# Mutating a nanobody against a penicillinase repressor

The target is a penicillinase repressor from Actinomycetota.

Target sequence: MARVRGFGELEANIMDRLWNRDPETDATVRDIFDQLSVERHIAYTTVMSTMDNLHGKGWLSRERDGKAYRYRPTMTREQHSARLMLEALSGGGRSEAVLSHFVAQIDAAESADLRAALRRLARKSSRK

Starting nanobody, numbered sequentially along the chain: EVQLVESGGGLVQAGGSLRLSCVASGIRFGLGPMAWYRQPPGNERDWVATILFDGSKYADSVKGRFTVSRDNAKNTLYLQMNSLEPEDTATYYCWDIYKEIWGQGTLVTVSS

Co-folded model of the target and the binder:
């Protein structure tokens, strides 16, 4: 069985906003609240508590900057997506069979990306 | 059952070094993301470092002094702490992000 770590709706929206930012920048609760408030009715304190919870669960790092915490993701969107794929593979039965079904369902661009990634890995590990 | 057990804490003078270990039983770390947190006396638990498949991240307060690593053969996560300061005094915990498992903690005391 694939082990998928699900975010609640607000958690997912917050992570999406943080993942869409420049990786070198961080964000305050105010920054995220201002972005979310454009699209939905939400309380500042709800955004604050959700970001604090995400920090406590390891999804965000934070540093105190005088008045407020500044948050950033501990993992990129791609790192998170890759981990979810690995969890699905590990929990989903025989890995050979899971991979066979996976590759049968991907498109040509994804297949090309996968082949390229595998070639890079093979070059790196050939010396061992 | 599934457990994470930290060890290696103790009393050390400022400027000293310690290496913490976190050993898993009942699960295998593999290449999954793991983190170190610390809880100073009377304060909340705060992030220290995260190890990923392809790199590591550190809190600004420990960057350059602490190094996180792992040995998958021993199913062990490490935190090498150098140039310790009194402000590093805390109980240190390892955390498995995706499995949501905490260790029981190991106390580090840095005397001035």
């Amino acid at each position: 069985m694939a082990r998928v770590r699900g975010f609640g709706e607000l958690e997912a929206n917050i992570m999406d906003r943080l993942w869409n930012r420049d990786p070198e920048t961080d964000a305050t609760v105010r920054d995220i609240f201002d972005q979310l408030s454009v699209e939905r009715h939400i309380a500042y304190t709800t955004v604050m508590s959700t970001m604090d919870n995400l920090h406590g669960k390891g999804w965000l790092s934070r540093e105190r900057d005088g008045k407020a915490y500044r948050y950033r993701p501990t993992m990129t969107r791609e790192q998170h997506s890759a981990r979810l794929m690995l969890e699905a593979l590990s929990g989903g039965g025989r890995s050979e069979a899971v991979l066979s079904h996976f590759v049968a369902q991907i498109d040509a661009a994804e297949s090309a990306d996968l082949r390229a990634a595998l070639r890079r890995l093979a070059r790196k590990s050939s010396r061992k | 059952e599934v457990q994470l057990v930290e060890s290696g804490g103790g009393l050390v003078q400022a400027g000293g070094s310690l290496r913490l270990s976190c050993v898993a039983s009942g699960i295998r770390f593999g290449l999954g993301p793991m983190a170190w947190y610390r809880q100073p006396p009377g304060n909340e638990r705060d992030w220290v470092a995260t190890i990923l498949f392809d790199g590591s991240k550190y809190a600004d307060s420990v960057k350059g002094r602490f190094t996180v690593s792992r040995d998958n053969a021993k199913n062990t996560l490490y935190l090498q702490m150098n140039s310790l300061e009194p402000e590093d005094t805390a109980t240190y915990y390892c955390w498995d992000i995706y499995k949501e498992i905490w260790g029981q903690g190991t106390l580090v005391t840095v005397s001035s």

Every structure and binding outcome here comes from computation, with nothing measured at the bench.

## CDR3 and the target's Arg83 helix

Trial 1 mutates the binder's Lys99 to His. This CDR3 lysine forms a salt bridge with target Glu87 and sits near the like-charged Arg83. Is the variant likely to gain or lose affinity?

Result: It is likely to lose a lot, and the model cannot place it reliably. Shorter, mostly uncharged histidine is probably a poor partner for Glu87. The parent sequence, meaning the best design so far, changes only when a variant improves on it.

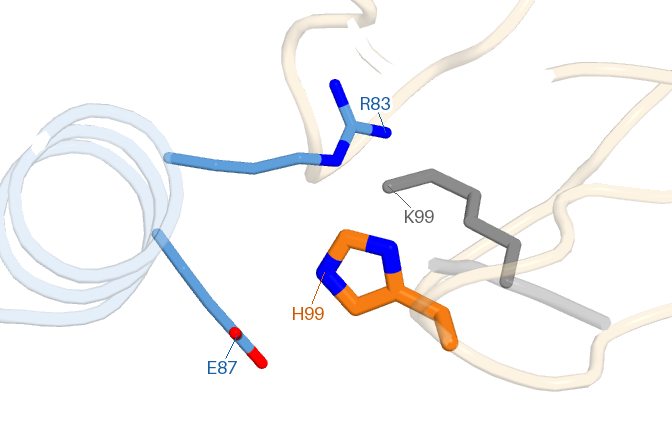
Lys99 to His near target Arg83 and Glu87, with the old side chain gray, the new one orange and target residues blue. In every panel, a dashed line is a polar contact in that particular model; a bond that most other predictions lack is treated as absent in the text.

Trial 2 pairs Leu31 to Tyr, at a CDR1 position that grazes target Arg83, with Lys99 to Asp at the Glu87 salt bridge. On a budget that covers only improved binders, does this pair qualify?

Result: It doesn't; predicted binding goes down and the pose is uncertain. Aspartate might repel Glu87, though the bulkier tyrosine could also contribute.

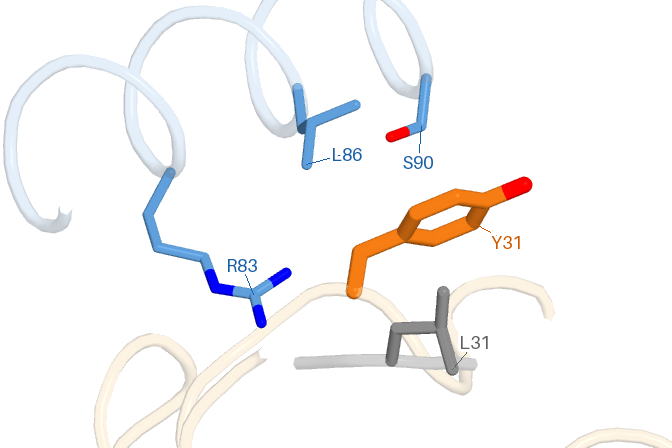
Leu31 to Tyr, with target Arg83, Leu86 and Ser90.

Trial 3 makes Ile97 to Trp and Tyr98 to Thr in CDR3. Both original residues rest against target Trp59 and Met75, and Tyr98 also contacts Arg83 and hydrogen-bonds to His80. Would the nanobody bind better or worse?

Result: Much worse, the prediction says, with no dependable pose. Tryptophan may crowd this patch while threonine leaves a gap, but their effects cannot be separated.

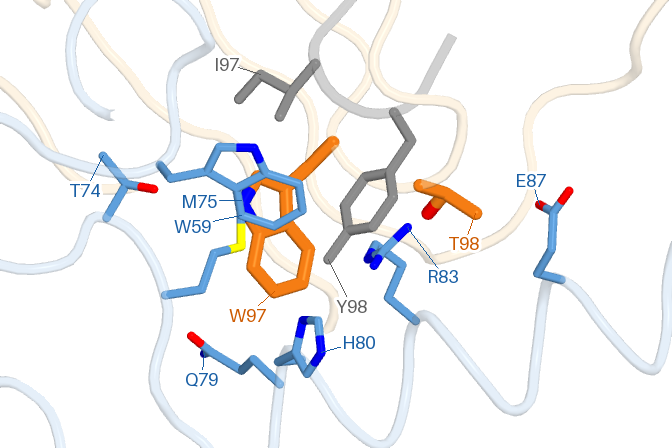
Ile97 to Trp and Tyr98 to Thr, with target residues including Trp59, Met75, His80 and Arg83.

## CDR2 beside target Thr74

Trial 4 changes the binder's Lys57 to Asn. The lysine lies along target Thr74 and hydrogen-bonds to the backbones of Pro73 and Thr74. Does this weaken or strengthen the grip?

Result: Neither; the predicted grip is essentially unchanged. Asparagine keeps the bond to the Thr74 backbone, suggesting that a neutral hydrogen-bond donor can do this job. The parent sequence retains lysine.

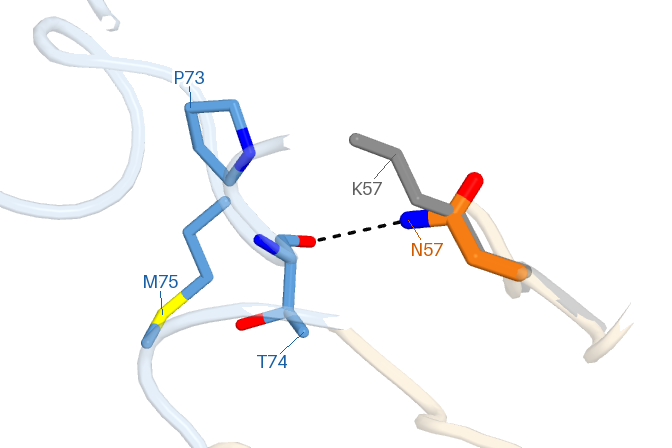
Lys57 to Asn, with target Pro73, Thr74 and Met75.

Trial 5 takes Thr50 to Gly, at a binder position that only brushes target Thr74. Might this variant bind more poorly?

Result: Yes, poorer binding is expected, and the pose becomes unreliable. Such a faint contact hardly explains the loss; perhaps threonine helps hold CDR2 in shape.

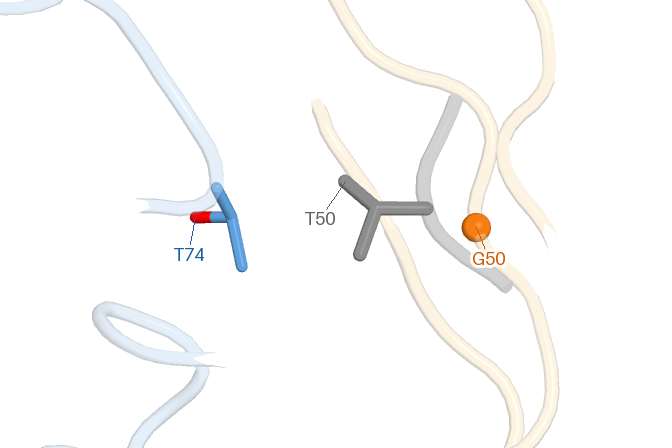
Thr50 to Gly, with target Thr74.

## CDR1 and CDR3 around target Arg83

Trial 6 combines Gly32 to Ser, in CDR1 at the fringe of target Arg83, with Ile97 to Leu, against target Trp59 and Met75. Is affinity likely to rise or fall?

Result: Likely neither; affinity probably holds. Ser32 lightly touches target Arg83 and Glu87, while Leu97 adds Gly58 to its neighbors. Both mutations may be mild, or they may offset each other, and neither is carried forward.

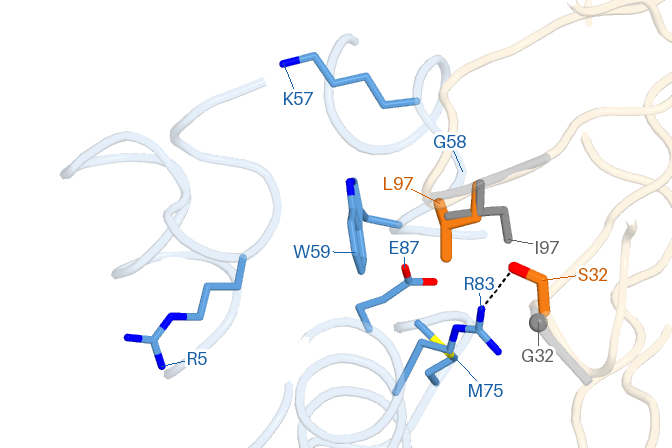
Gly32 to Ser and Ile97 to Leu, with target residues including Gly58, Trp59, Met75, Arg83 and Glu87.

Trial 7 tests Tyr98 to Arg. The binder's tyrosine spans target Trp59, Met75, His80 and Arg83, with a hydrogen bond to His80. If only improvements earn a place, does this one qualify?

Result: It doesn't; predicted binding drops sharply and no convincing pose emerges. Arginine gives up the aromatic ring and would bring positive charge close to Arg83, both plausible costs.

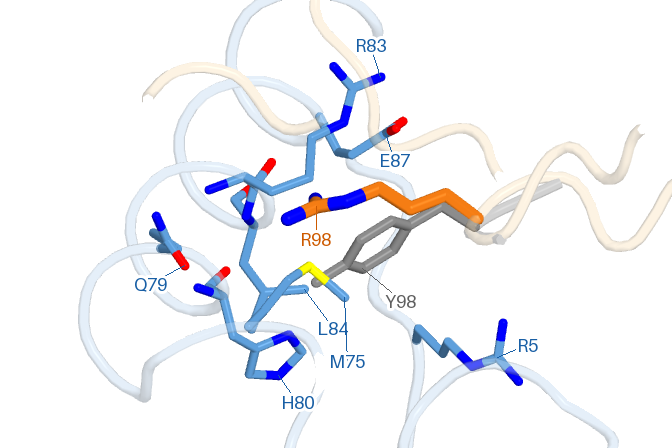
Tyr98 to Arg, laid onto the earlier design's pose, with target residues including Met75, His80 and Arg83.

Trial 8 makes Leu31 to Ile and Gly32 to Ala, at two CDR1 positions that skim target Arg83. Would binding be better or worse?

Result: Better, according to the model, and both mutations enter the parent sequence. Ile31 settles against target Leu86, while Ala32 still just reaches Arg83. The new hydrophobic contact may help, as may a stiffer loop without glycine, but neither mutation can claim the credit alone.

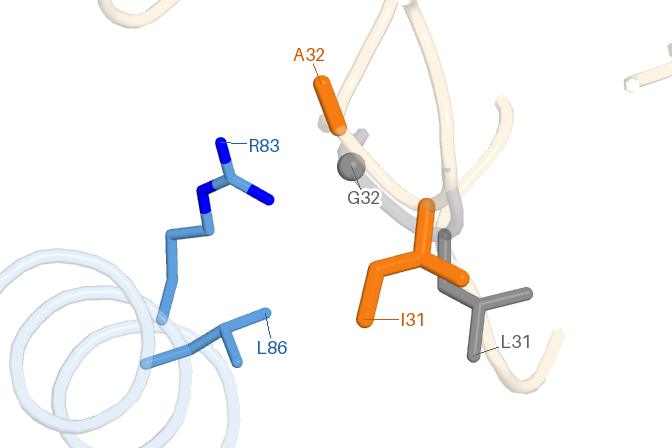
Leu31 to Ile and Gly32 to Ala, with target Arg83 and Leu86.

## The surface around target Met75

Trial 9 joins Leu52 to Pro in CDR2 with Ile97 to Leu in CDR3. Both original side chains lean on target Met75, and Ile97 also meets Trp59. Does the pair loosen or tighten the hold?

Result: It loosens the predicted hold. Pro52 contacts target Met75 and Gln79, but Leu97 only grazes its surroundings, including Trp59 and Met75. That looser fit could arise from either mutation.

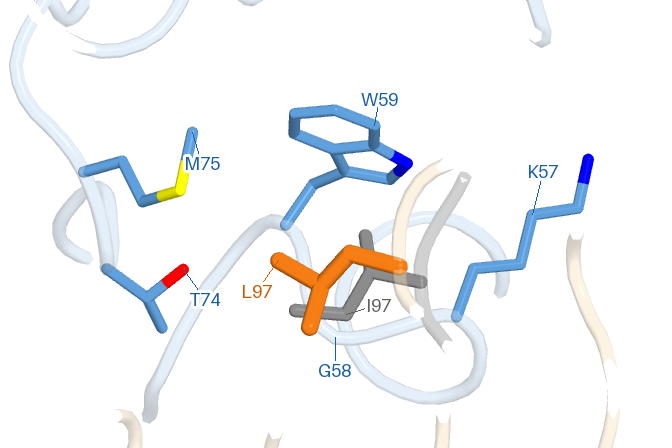
Ile97 to Leu, with target Lys57, Gly58, Trp59, Thr74 and Met75.

Trial 10 isolates Ile97 to Leu, at the binder's contact with target Trp59 and Met75. Should we expect poorer binding?

Result: Yes, poorer binding is expected. Leu97 keeps both contacts and adds target Gly58, while the binder's Lys99 is no longer near Arg83. These contacts don't explain the decline. Isoleucine, which branches closer to the backbone, may shape CDR3 better in this parent sequence.

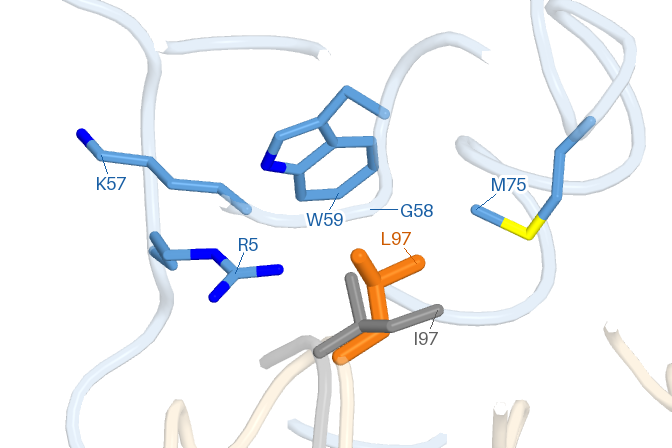
Ile97 to Leu, with target Arg5, Lys57, Gly58, Trp59 and Met75.

Trial 11 couples Ile97 to Leu, against target Trp59 and Met75, with Lys99 to Tyr. In the current parent sequence, the lysine touches target Ala2 and lies near Arg83. Is a gain or a loss of affinity more likely?

Result: A large loss is likely, and the pose is uncertain. The drop exceeds that for leucine alone, so tyrosine probably adds a cost. Lys99 has no Glu87 salt bridge to lose here, so its flexibility may also matter.

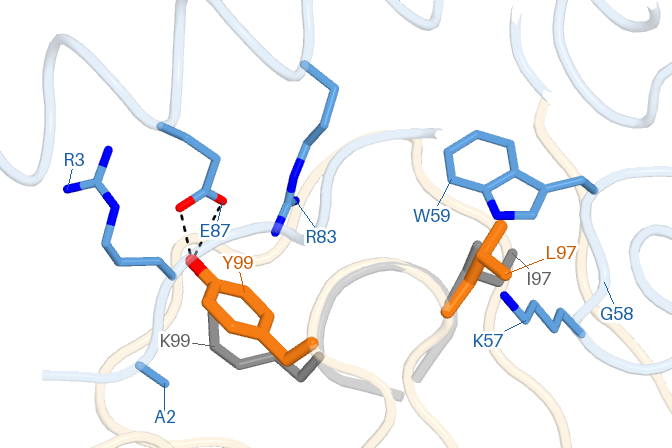
Ile97 to Leu and Lys99 to Tyr, with target residues including Ala2, Trp59, Arg83 and Glu87.

Trial 12 trims the binder's Lys57 to Ala, where the lysine hydrogen-bonds to the target backbone at Pro73 and Thr74. Would this make a shortlist reserved for stronger binders?

Result: It wouldn't; predicted binding goes down. Alanine makes no lasting contact with the target. Since asparagine was tolerated, the missing hydrogen bond is a likelier cause than the missing charge.

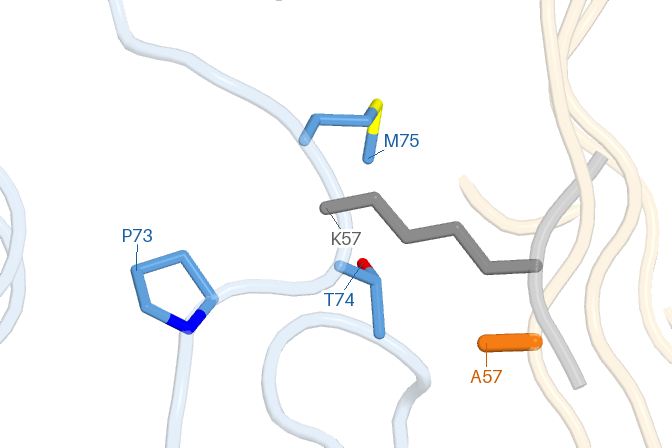
Lys57 to Ala, with target Pro73, Thr74 and Met75.

## The flanks of CDR2 and CDR3

Trial 13 changes Ala59 to Val, at the end of CDR2, where alanine makes glancing contact with target Glu63. Would the nanobody bind better or worse?

Result: Better, in the prediction, so Val59 joins the parent sequence. It brushes target Arg62 and Glu63, and the binder's framework Trp47 gains a backbone hydrogen bond to target His55. Valine may act indirectly, by settling the neighboring framework.

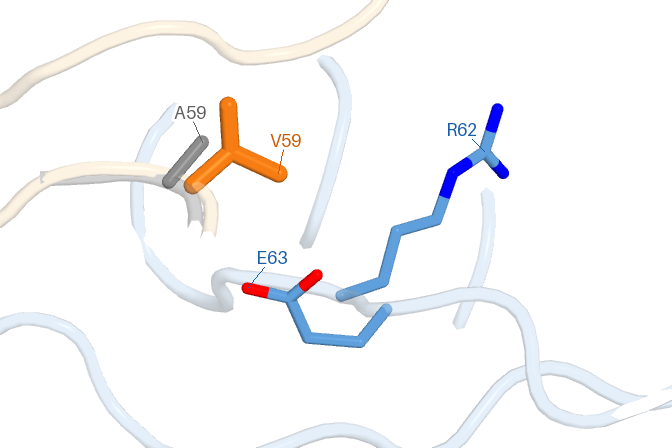
Ala59 to Val, with target Arg62 and Glu63.

Trial 14 applies Ile97 to Leu to this updated parent sequence, where isoleucine still sits against target Trp59 and Met75. Does it weaken or strengthen the grip?

Result: It greatly weakens the predicted grip. Leu97 contacts target Gly58, Trp59 and Met75, but the binder's Trp47 stops resting on His55, and its Lys57 loses the bond to Pro73. A small local change may shift the whole nanobody, at a cost that depends on the surrounding sequence.

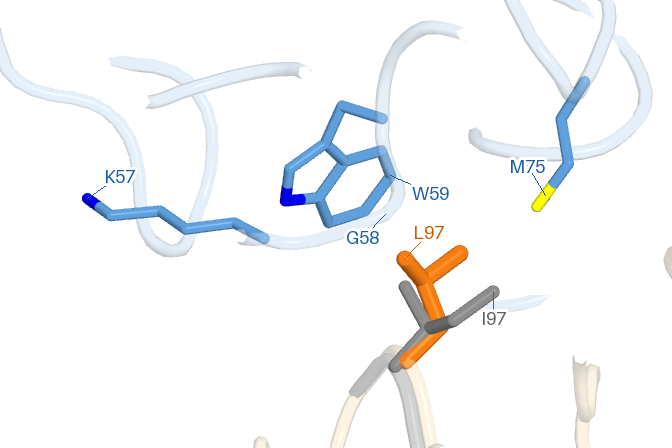
Ile97 to Leu, with target Lys57, Gly58, Trp59 and Met75.

Trial 15 makes Ile97 to Leu together with Tyr98 to Arg. Both original residues cover target Trp59 and Met75, and Tyr98 also reaches His80, Arg83, Leu84 and Glu87. Might binding be poorer?

Result: Yes, far poorer binding is expected, without a trustworthy pose. Each mutation was unfavorable alone, and together they probably disrupt the hydrophobic center of the interface.

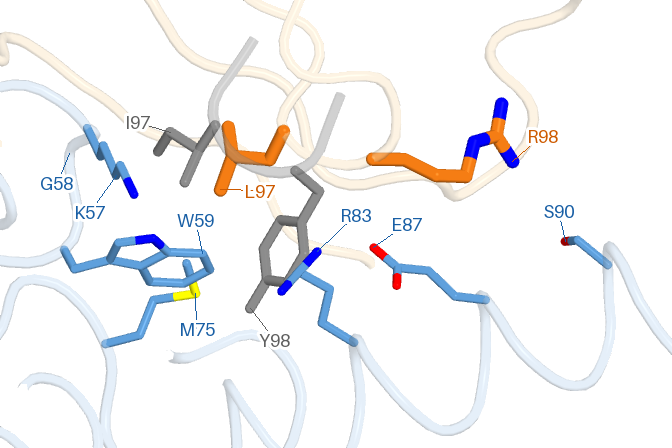
Ile97 to Leu and Tyr98 to Arg, with target residues including Trp59, Met75, Arg83 and Glu87.

Trial 16 pairs Asp54 to Asn with Tyr58 to Phe in CDR2. The aspartate hydrogen-bonds to target Gln79, and the tyrosine grazes Glu63. Is this variant likely to gain or lose affinity?

Result: It is likely to lose affinity. Asn54 only brushes Gln79, while Phe58 keeps a light touch on Glu63. The lost hydrogen bond is a plausible cause, although removing the tyrosine hydroxyl may matter too.

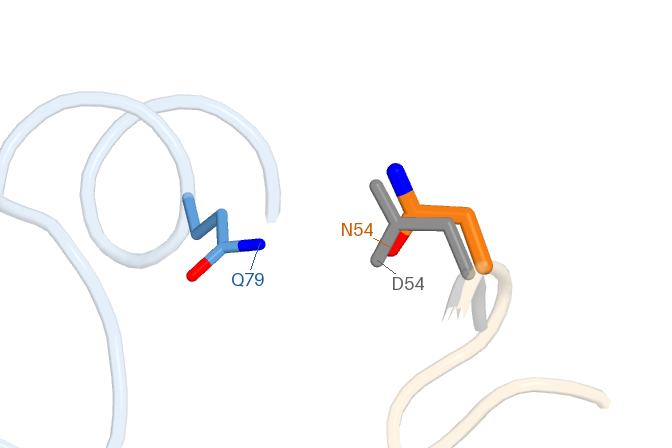
Asp54 to Asn, with target Gln79.

Trial 17 changes Trp95 to Tyr at the base of CDR3. The tryptophan lies against target Lys57 and hydrogen-bonds to its backbone. With room only for improvements, does this mutation qualify?

Result: It qualifies; predicted binding goes up, and the mutation is kept. Tyr95 preserves both interactions with target Lys57, so the contacts alone don't explain the gain. The smaller ring may simply fit more comfortably.

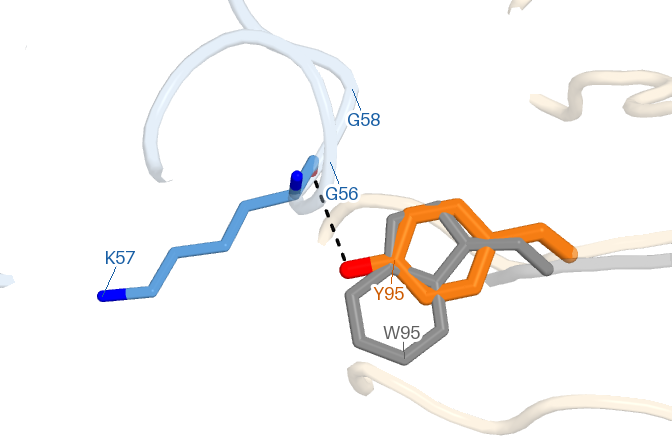
Trp95 to Tyr, with target Gly56, Lys57 and Gly58.

## What this target wants from a binder

The best design carries Leu31 to Ile, Gly32 to Ala, Ala59 to Val and Trp95 to Tyr. It has a confidently modelled interface and is predicted to bind far better than the starting nanobody.

Final sequence: EVQLVESGGGLVQAGGSLRLSCVASGIRFGIAPMAWYRQPPGNERDWVATILFDGSKYVDSVKGRFTVSRDNAKNTLYLQMNSLEPEDTATYYCYDIYKEIWGQGTLVTVSS

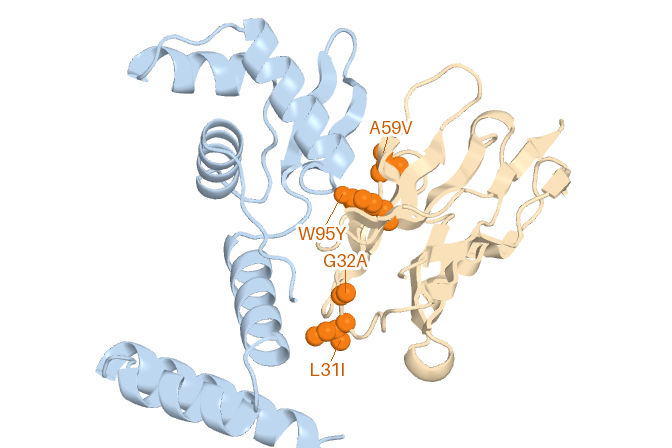
The final complex, with the target pale blue, the binder pale orange and side chains that differ from the start as orange spheres.

The predictions favor hydrophobic cover over target Trp59 and Met75. The binder's Ile97 and aromatic Tyr98 supply it, with Pro33 and Leu52 also meeting Met75 and Tyr98 hydrogen-bonding to His80. At the edges, they favor Ile31 against target Leu86 in combination with Ala32, valine at binder position 59, and tyrosine at 95 against target Lys57.

Polar contacts surround that center. Binder position 57 appears to need a donor for the target's Thr74 backbone, and Asp54 is worth keeping opposite Gln79. In the final model, the binder's Tyr37, Asp46 and Trp47 hydrogen-bond to target His55, Glu44 and Asp46 pair with Arg62, Asp60 bonds through its backbone to Glu63, and Glu100 pairs with Arg3. These last positions were never mutated, so their importance is untested.

The predictions argue against arginine at binder position 98, glycine at 50, alanine at 57 and replacing Lys99, even though that lysine makes no clear contact in the final model. They also disfavor leucine at 97: it never comes with a predicted improvement, however conservative the swap looks.